The target is a PX domain-containing protein from Entamoeba histolytica.

Target sequence: MNGILGFDIKVTQFTQIEKVDYYQIELFINGIKRKQILRRYNDLSKFNEELTNKFGNLIPSFPPATVYFIKPTQEQRMVDFQIYFSGICLHPEVCLSQELASFFDSNN

Starting nanobody, numbered sequentially along the chain: QVQLVESGGGLVQAGGSLRLSCAASGFTFSTEAIAWYRQAPGKEREWVAAIGPVEYMIKYADSVKGRFTISRDNAKNTVYLQMNSLKPEDTAVYYCYVYLGDKYWGQGTQVTVSA

Structure prediction before any mutation:
């Protein structure tokens, strides 16, 4: 059976809670969803700072809060965050780190 | 003083199996992700499999999915790579790898798969 083996991170939807955009981030192991969390931009920015402190240049560029002084749409941010997490997963030492595991285990 | 020591390589016929081990020392093994890379002659070193601090946090390269299994034993500070259904394309030096603010590699173990 050539099923999916391994660890994937998907940014699957956004929702608004009290006028703040939250993004749903899902962890899949062997094609089975194992964890699901909601995070806002500032949560992800803080997580990126933590990862960058440990892993330096292995961490891809984090999406800026604005592009040409304009806040990206929720749809664009989903794409940007998916690209970010896909870039993290090019580096197994980051993707499978304790820091990433703790990020999925924290309760927001 | 970080040390990674690979073993278990050798010559095997296509379709056969080998089990590689990576013994680690000089760092807190149980909290780190460990990876296997390989390098065939004339090619760049490529990622094969990795395992995080929690055993189910595992990822494989597409070329080895379904054939290779990575595991770890924290009591022995050792990572294993079970390689089944080996192909000549799997012929390479296999390296154990950890990132601890810098990249650390073992010396490698040769795997040769004959047709």

Every structure and every verdict on binding here comes from computation, and none has been measured.

## Step 1: K59Y

Swapping the nanobody's K59, in CDR2, for tyrosine makes predicted binding far weaker. In the starting design, this lysine donates a hydrogen bond to the backbone of the target's F7. The model cannot place the tyrosine variant with confidence, so there are no new contacts to compare. A rigid ring may fit poorly where a slim, flexible chain used to lie. The starting sequence remains the working design, the one each new swap is made on and judged against.

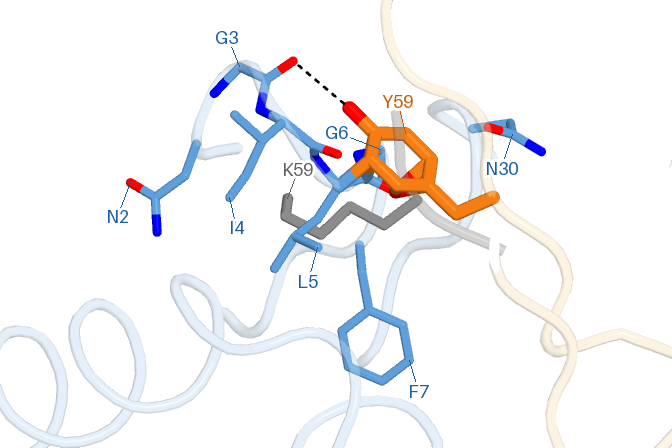
K59Y near the target's L5, G6, F7 and N30, with the old side chain in gray, the new one in orange and target residues in blue. Only one of the repeated predictions is pictured each time, with dashes for its possible hydrogen bonds; some don't hold up in repeat predictions, and the text doesn't count them.

## Step 2: I58Y

Next door in CDR2, I58Y leaves the prediction about where it was. The isoleucine only grazes the target's F7 and L96. Tyrosine reaches a different patch, resting against I29 and N30 and forming a hydrogen bond to N30.

Extra contacts need not bring a gain. A polar group such as N30 can also bond to water, so giving it a new partner may be close to an even trade. The working design keeps I58.

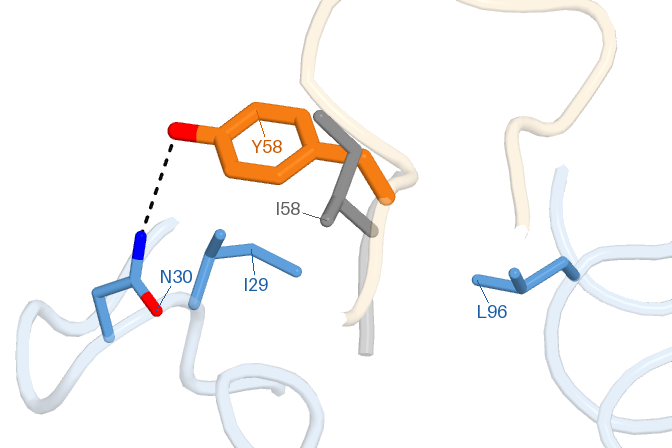
I58Y with the target's I29, N30 and L96.

## Step 3: G101Y

With G101Y in CDR3, the design comes out ahead in the prediction. Glycine has no side chain and makes no consistent contact with the target. The tyrosine lies against N53 and K54, on a target helix, while elsewhere the nanobody's A50 loses touch with the target's P92.

An aromatic ring is a good partner for the hydrocarbon stretch of a lysine, and the new surface it covers probably outweighs the small contact lost. G101Y joins the working design.

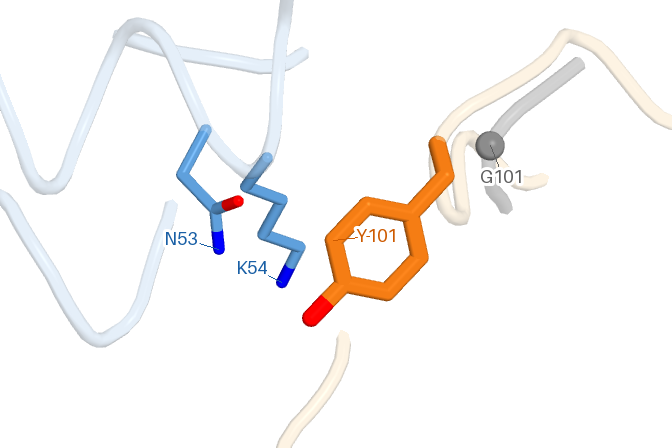
G101Y with the target's N53 and K54.

## Step 4: P53Y

The modelled interface deteriorates when P53 in CDR2 becomes tyrosine. The proline sits against the target's Q98, whereas the variant has no reliably predicted binding position. Proline is compact and restricts the backbone, so replacing it with a large aromatic could crowd the site, loosen the loop, or both. P53 stays.

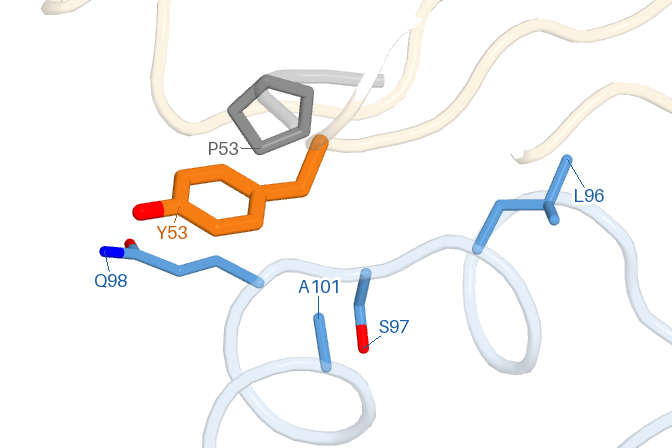
P53Y with the target's L96, S97, Q98 and A101.

## Step 5: E32F

E32F, in CDR1, is far less likely to bind, by the model. The glutamate forms a salt bridge with the target's K54. Phenylalanine has no charge to offer that lysine, and the model no longer settles on a convincing complex. The lost charge pair is the natural suspect, though the ring's bulk could also matter. The swap is dropped.

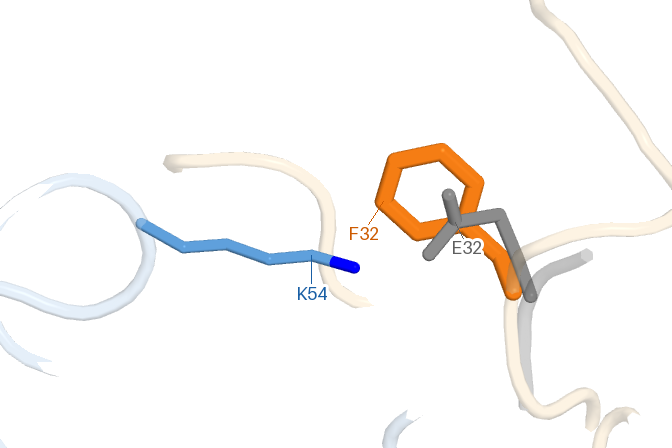
E32F with the target's K54.

## Step 6: Y97D

Replacing Y97 in CDR3 with aspartate puts the design far behind in the prediction. The tyrosine serves the target's E93 in two ways, with its ring lying against the side chain and its hydroxyl supplying a hydrogen bond. With aspartate, the placement of the nanobody becomes uncertain.

Aspartate is much shorter, normally cannot donate a hydrogen bond, and carries the same charge as E93. Any of these could contribute to the loss, and the working design retains Y97.

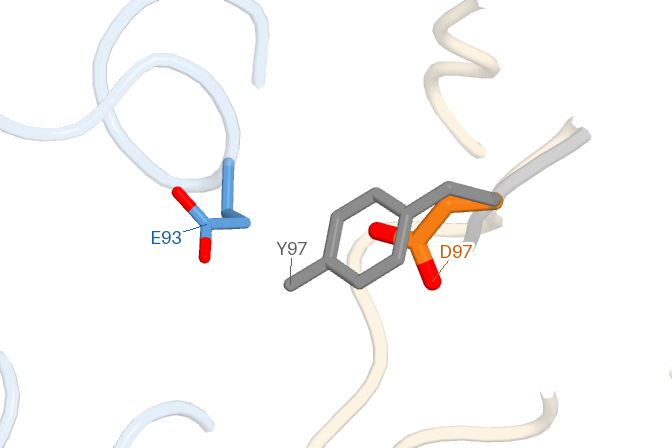
Y97D with the target's E93, the variant laid onto the earlier design's pose.

## Step 7: P53I

Isoleucine at the nanobody's position 53 is inferior to proline by the score. It still touches the target's Q98, and the framework residue W47 even gains a contact with the target's L5, so the contacts do not explain the decline.

Both tyrosine and isoleucine fall short here. That suggests proline's small size or its hold on the shape of CDR2 matters more than simply reaching Q98. P53 is kept again.

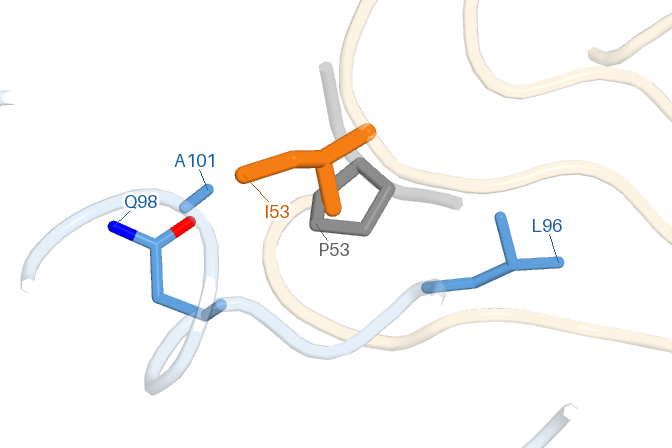
P53I with the target's L96, Q98 and A101.

## Step 8: A35L

Predicted binding is stronger with A35L in CDR1. The alanine has no lasting contact with the target, but leucine extends to P92 and E93. Over in CDR2, Y56 also picks up the target's K35.

The leucine probably fills space that a methyl group leaves empty. Proline's ring and the hydrocarbon part of glutamate both offer surface that a nonpolar side chain can cover. A35L is carried forward alongside G101Y.

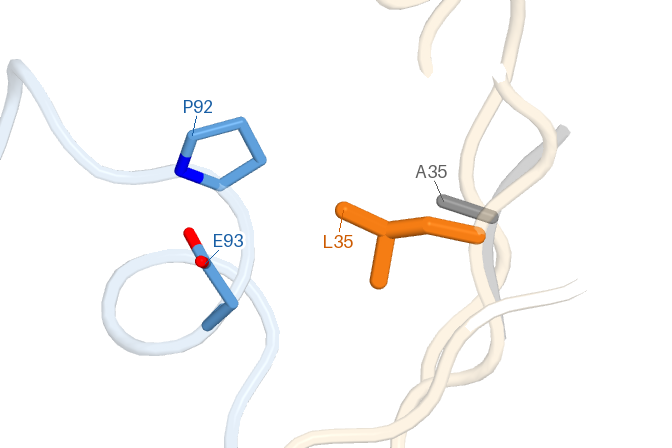
A35L with the target's P92 and E93.

## Step 9: Y99F

Y99F in CDR3 makes no clear difference to the prediction. The tyrosine nestles against the target's F55, L58 and E93, and its hydroxyl bonds to the backbone of F55. Phenylalanine gives up that hydrogen bond while keeping the same neighbours.

This tidy comparison removes only the hydroxyl, and it suggests that the ring supplies most of what the position contributes. With nothing gained, the working design holds on to Y99.

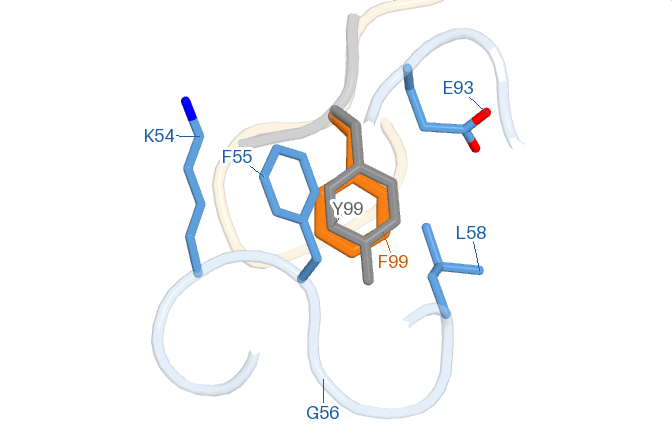
Y99F with the target's K54, F55, G56, L58 and E93.

## Step 10: Y97N

The design falls behind in the prediction with Y97N. Where the nanobody's tyrosine both covers the target's E93 and hydrogen-bonds to it, asparagine makes only glancing contact.

Asparagine is about the size of aspartate but neutral, and its penalty is milder than that seen in step 6. Charge repulsion may therefore be part of the aspartate's trouble, but it cannot be the whole story at this position. Tyrosine's reach and broad ring appear to count too, and Y97 stays.

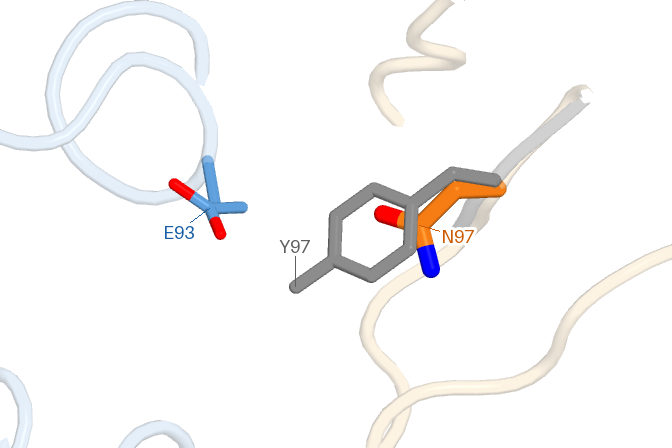
Y97N with the target's E93.

## Step 11: E32I

E32I makes predicted binding much weaker. The salt bridge from the nanobody's glutamate to the target's K54 is no longer possible, and the model finds no trustworthy arrangement for the pair.

An aromatic and a smaller, branched side chain have now both done badly at position 32. Their shared lack of a negative charge is the simplest explanation, although neither swap tests whether a neutral polar residue would serve. E32 remains.

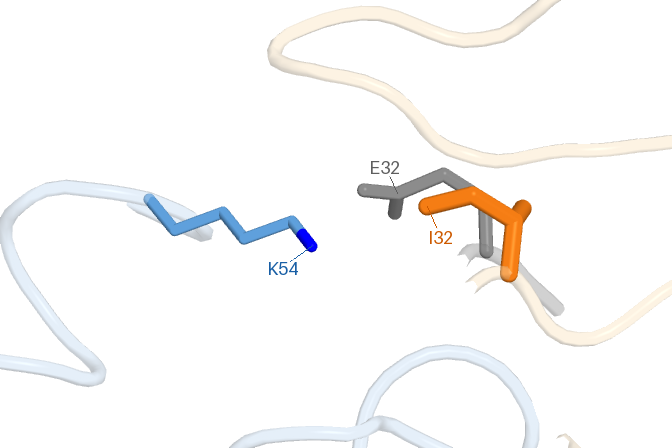
E32I with the target's K54.

## Step 12: K59L

The modelled interface improves greatly with K59L. In the current working design, the nanobody's lysine no longer shows its original hydrogen bond and only brushes the target's F7 and L96. Leucine settles against G6, F7 and L96, and the nanobody's A50 gains a contact with L96 as well.

This patch of the target is largely nonpolar. Burying a lysine there would mean stripping water from its charge, whereas leucine can cover it without that cost. The poor result for tyrosine in step 1 suggests that shape matters too. K59L enters the working design with A35L and G101Y.

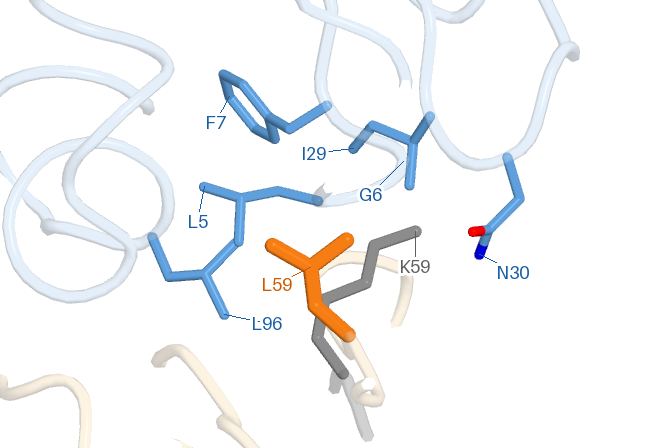
K59L with the target's L5, G6, F7, I29, N30 and L96.

## Step 13: Y56D

Y56D, in CDR2, comes out roughly level in the prediction. The tyrosine leans on the target's I29, R34 and K35, while aspartate makes no persistent contact, despite those positive residues.

Nearby contacts reshuffle. The nanobody's V54 picks up the target's A101, and its M57 moves from A101 to I29, while A50 loses L96 and L59 loses G6. These changes may offset each other, or the tyrosine may contribute less than its contacts imply. The working design keeps Y56.

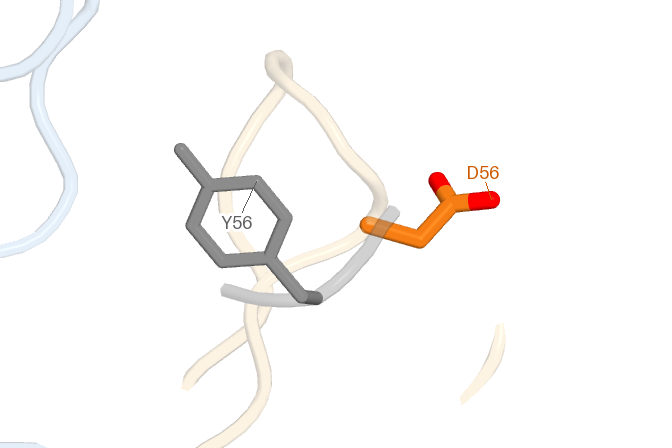
Y56D, with the old binder laid onto the new pose and no target residue close enough to be drawn.

## Step 14: L59F

Enlarging the nanobody's L59 to phenylalanine leaves the design far inferior by the score. The ring keeps the target's F7 and L96, loses G6, and reaches L5 and I29. That looks reasonable locally, but other parts of the nanobody let go: L35 loses E93, W47 loses P92 and A50 loses L96.

The ring may act as a wedge, making its own contacts at its neighbours' expense. Together with the tyrosine result, this points to a site that suits a medium aliphatic side chain and has too little room for an aromatic. L59 stays.

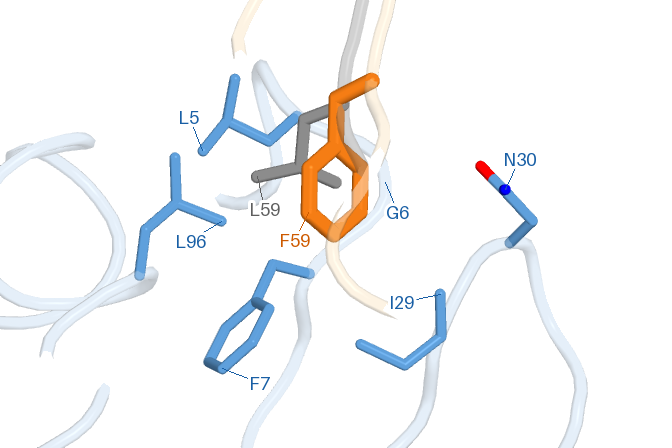
L59F with the target's L5, G6, F7, I29, N30 and L96.

## Step 15: Y97D

Y97D, now made on a design that carries A35L and K59L, is again far less likely to bind, by the model. The tyrosine's hydrogen bond and ring contact with the target's E93 disappear, and the aspartate finds no stable partner.

This time the nanobody shifts on the target. Its L35 comes away from P92 and E93, and W47 leaves P92. In the new position, V54 touches the target's A101, while Y56 meets L27 and hydrogen-bonds to D105. Those additions do not make up the loss, which suggests that Y97 helps to anchor the whole arrangement. The swap is discarded.

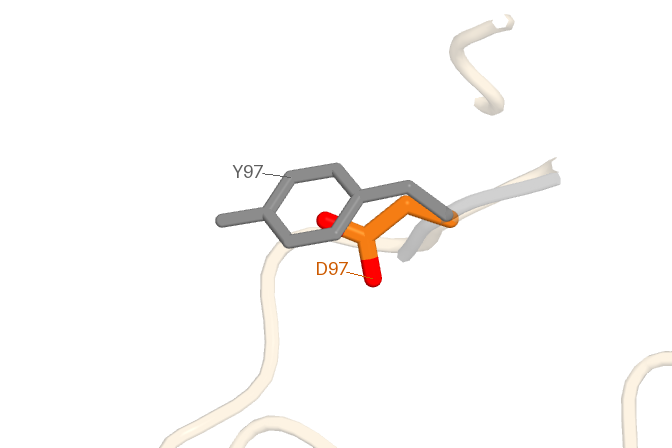
Y97D, with the old binder laid onto the new pose and no target residue near enough to be shown.

## Step 16: Y99F

With L59 now in place, Y99F once more leaves predicted binding essentially unchanged. The nanobody's phenylalanine preserves the contacts with the target's F55, L58 and E93 and loses the hydrogen bond to the F55 backbone. Seeing this in two backgrounds supports the idea that the hydroxyl is dispensable. The working design keeps its tyrosine.

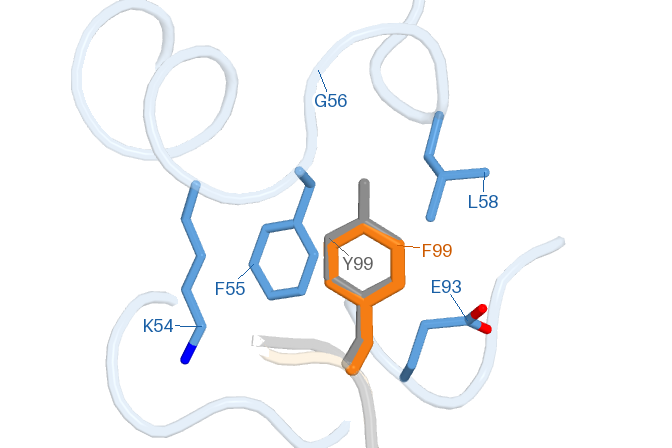
Y99F with the target's K54, F55, G56, L58 and E93.

## The resulting design and what the target wants

The best design overall is A35L + K59L + G101Y. It comes out far ahead of the starting nanobody in the prediction, and its interface is modelled with confidence.

Final sequence: QVQLVESGGGLVQAGGSLRLSCAASGFTFSTEAILWYRQAPGKEREWVAAIGPVEYMILYADSVKGRFTISRDNAKNTVYLQMNSLKPEDTAVYYCYVYLYDKYWGQGTQVTVSA

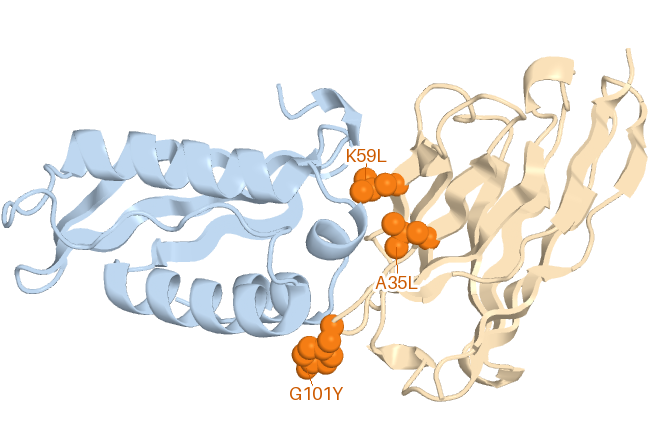
The whole final complex, with the target in pale blue, the nanobody in pale orange and the side chains that differ from the start as orange spheres.

The predictions favor a nanobody that fits closely over the target's nonpolar surface around F7, P92 and L96. Leucine at binder position 59, against G6, F7 and L96, gives the largest gain, and leucine at 35 adds cover over P92 and E93. A33, W47, A50 and M57 line the same region in the model, although no swap tests them.

They also favor specific partners for the target's K54 and E93. Binder position 32 does best with its glutamate paired to K54, and tyrosine at 101 adds contact with N53 and K54. Position 97 prefers tyrosine, which can both lie against E93 and hydrogen-bond to it. At 99, either aromatic ring tried serves against F55 and L58, and at 53 proline beats both replacements. Positions 56 and 58 look more forgiving, with no predicted gain from the swaps made there.

The changes to avoid, by the model, are aromatic rings at 59, hydrophobic replacements for E32, bulkier residues at 53, and short polar side chains at 97, especially a negative one facing E93.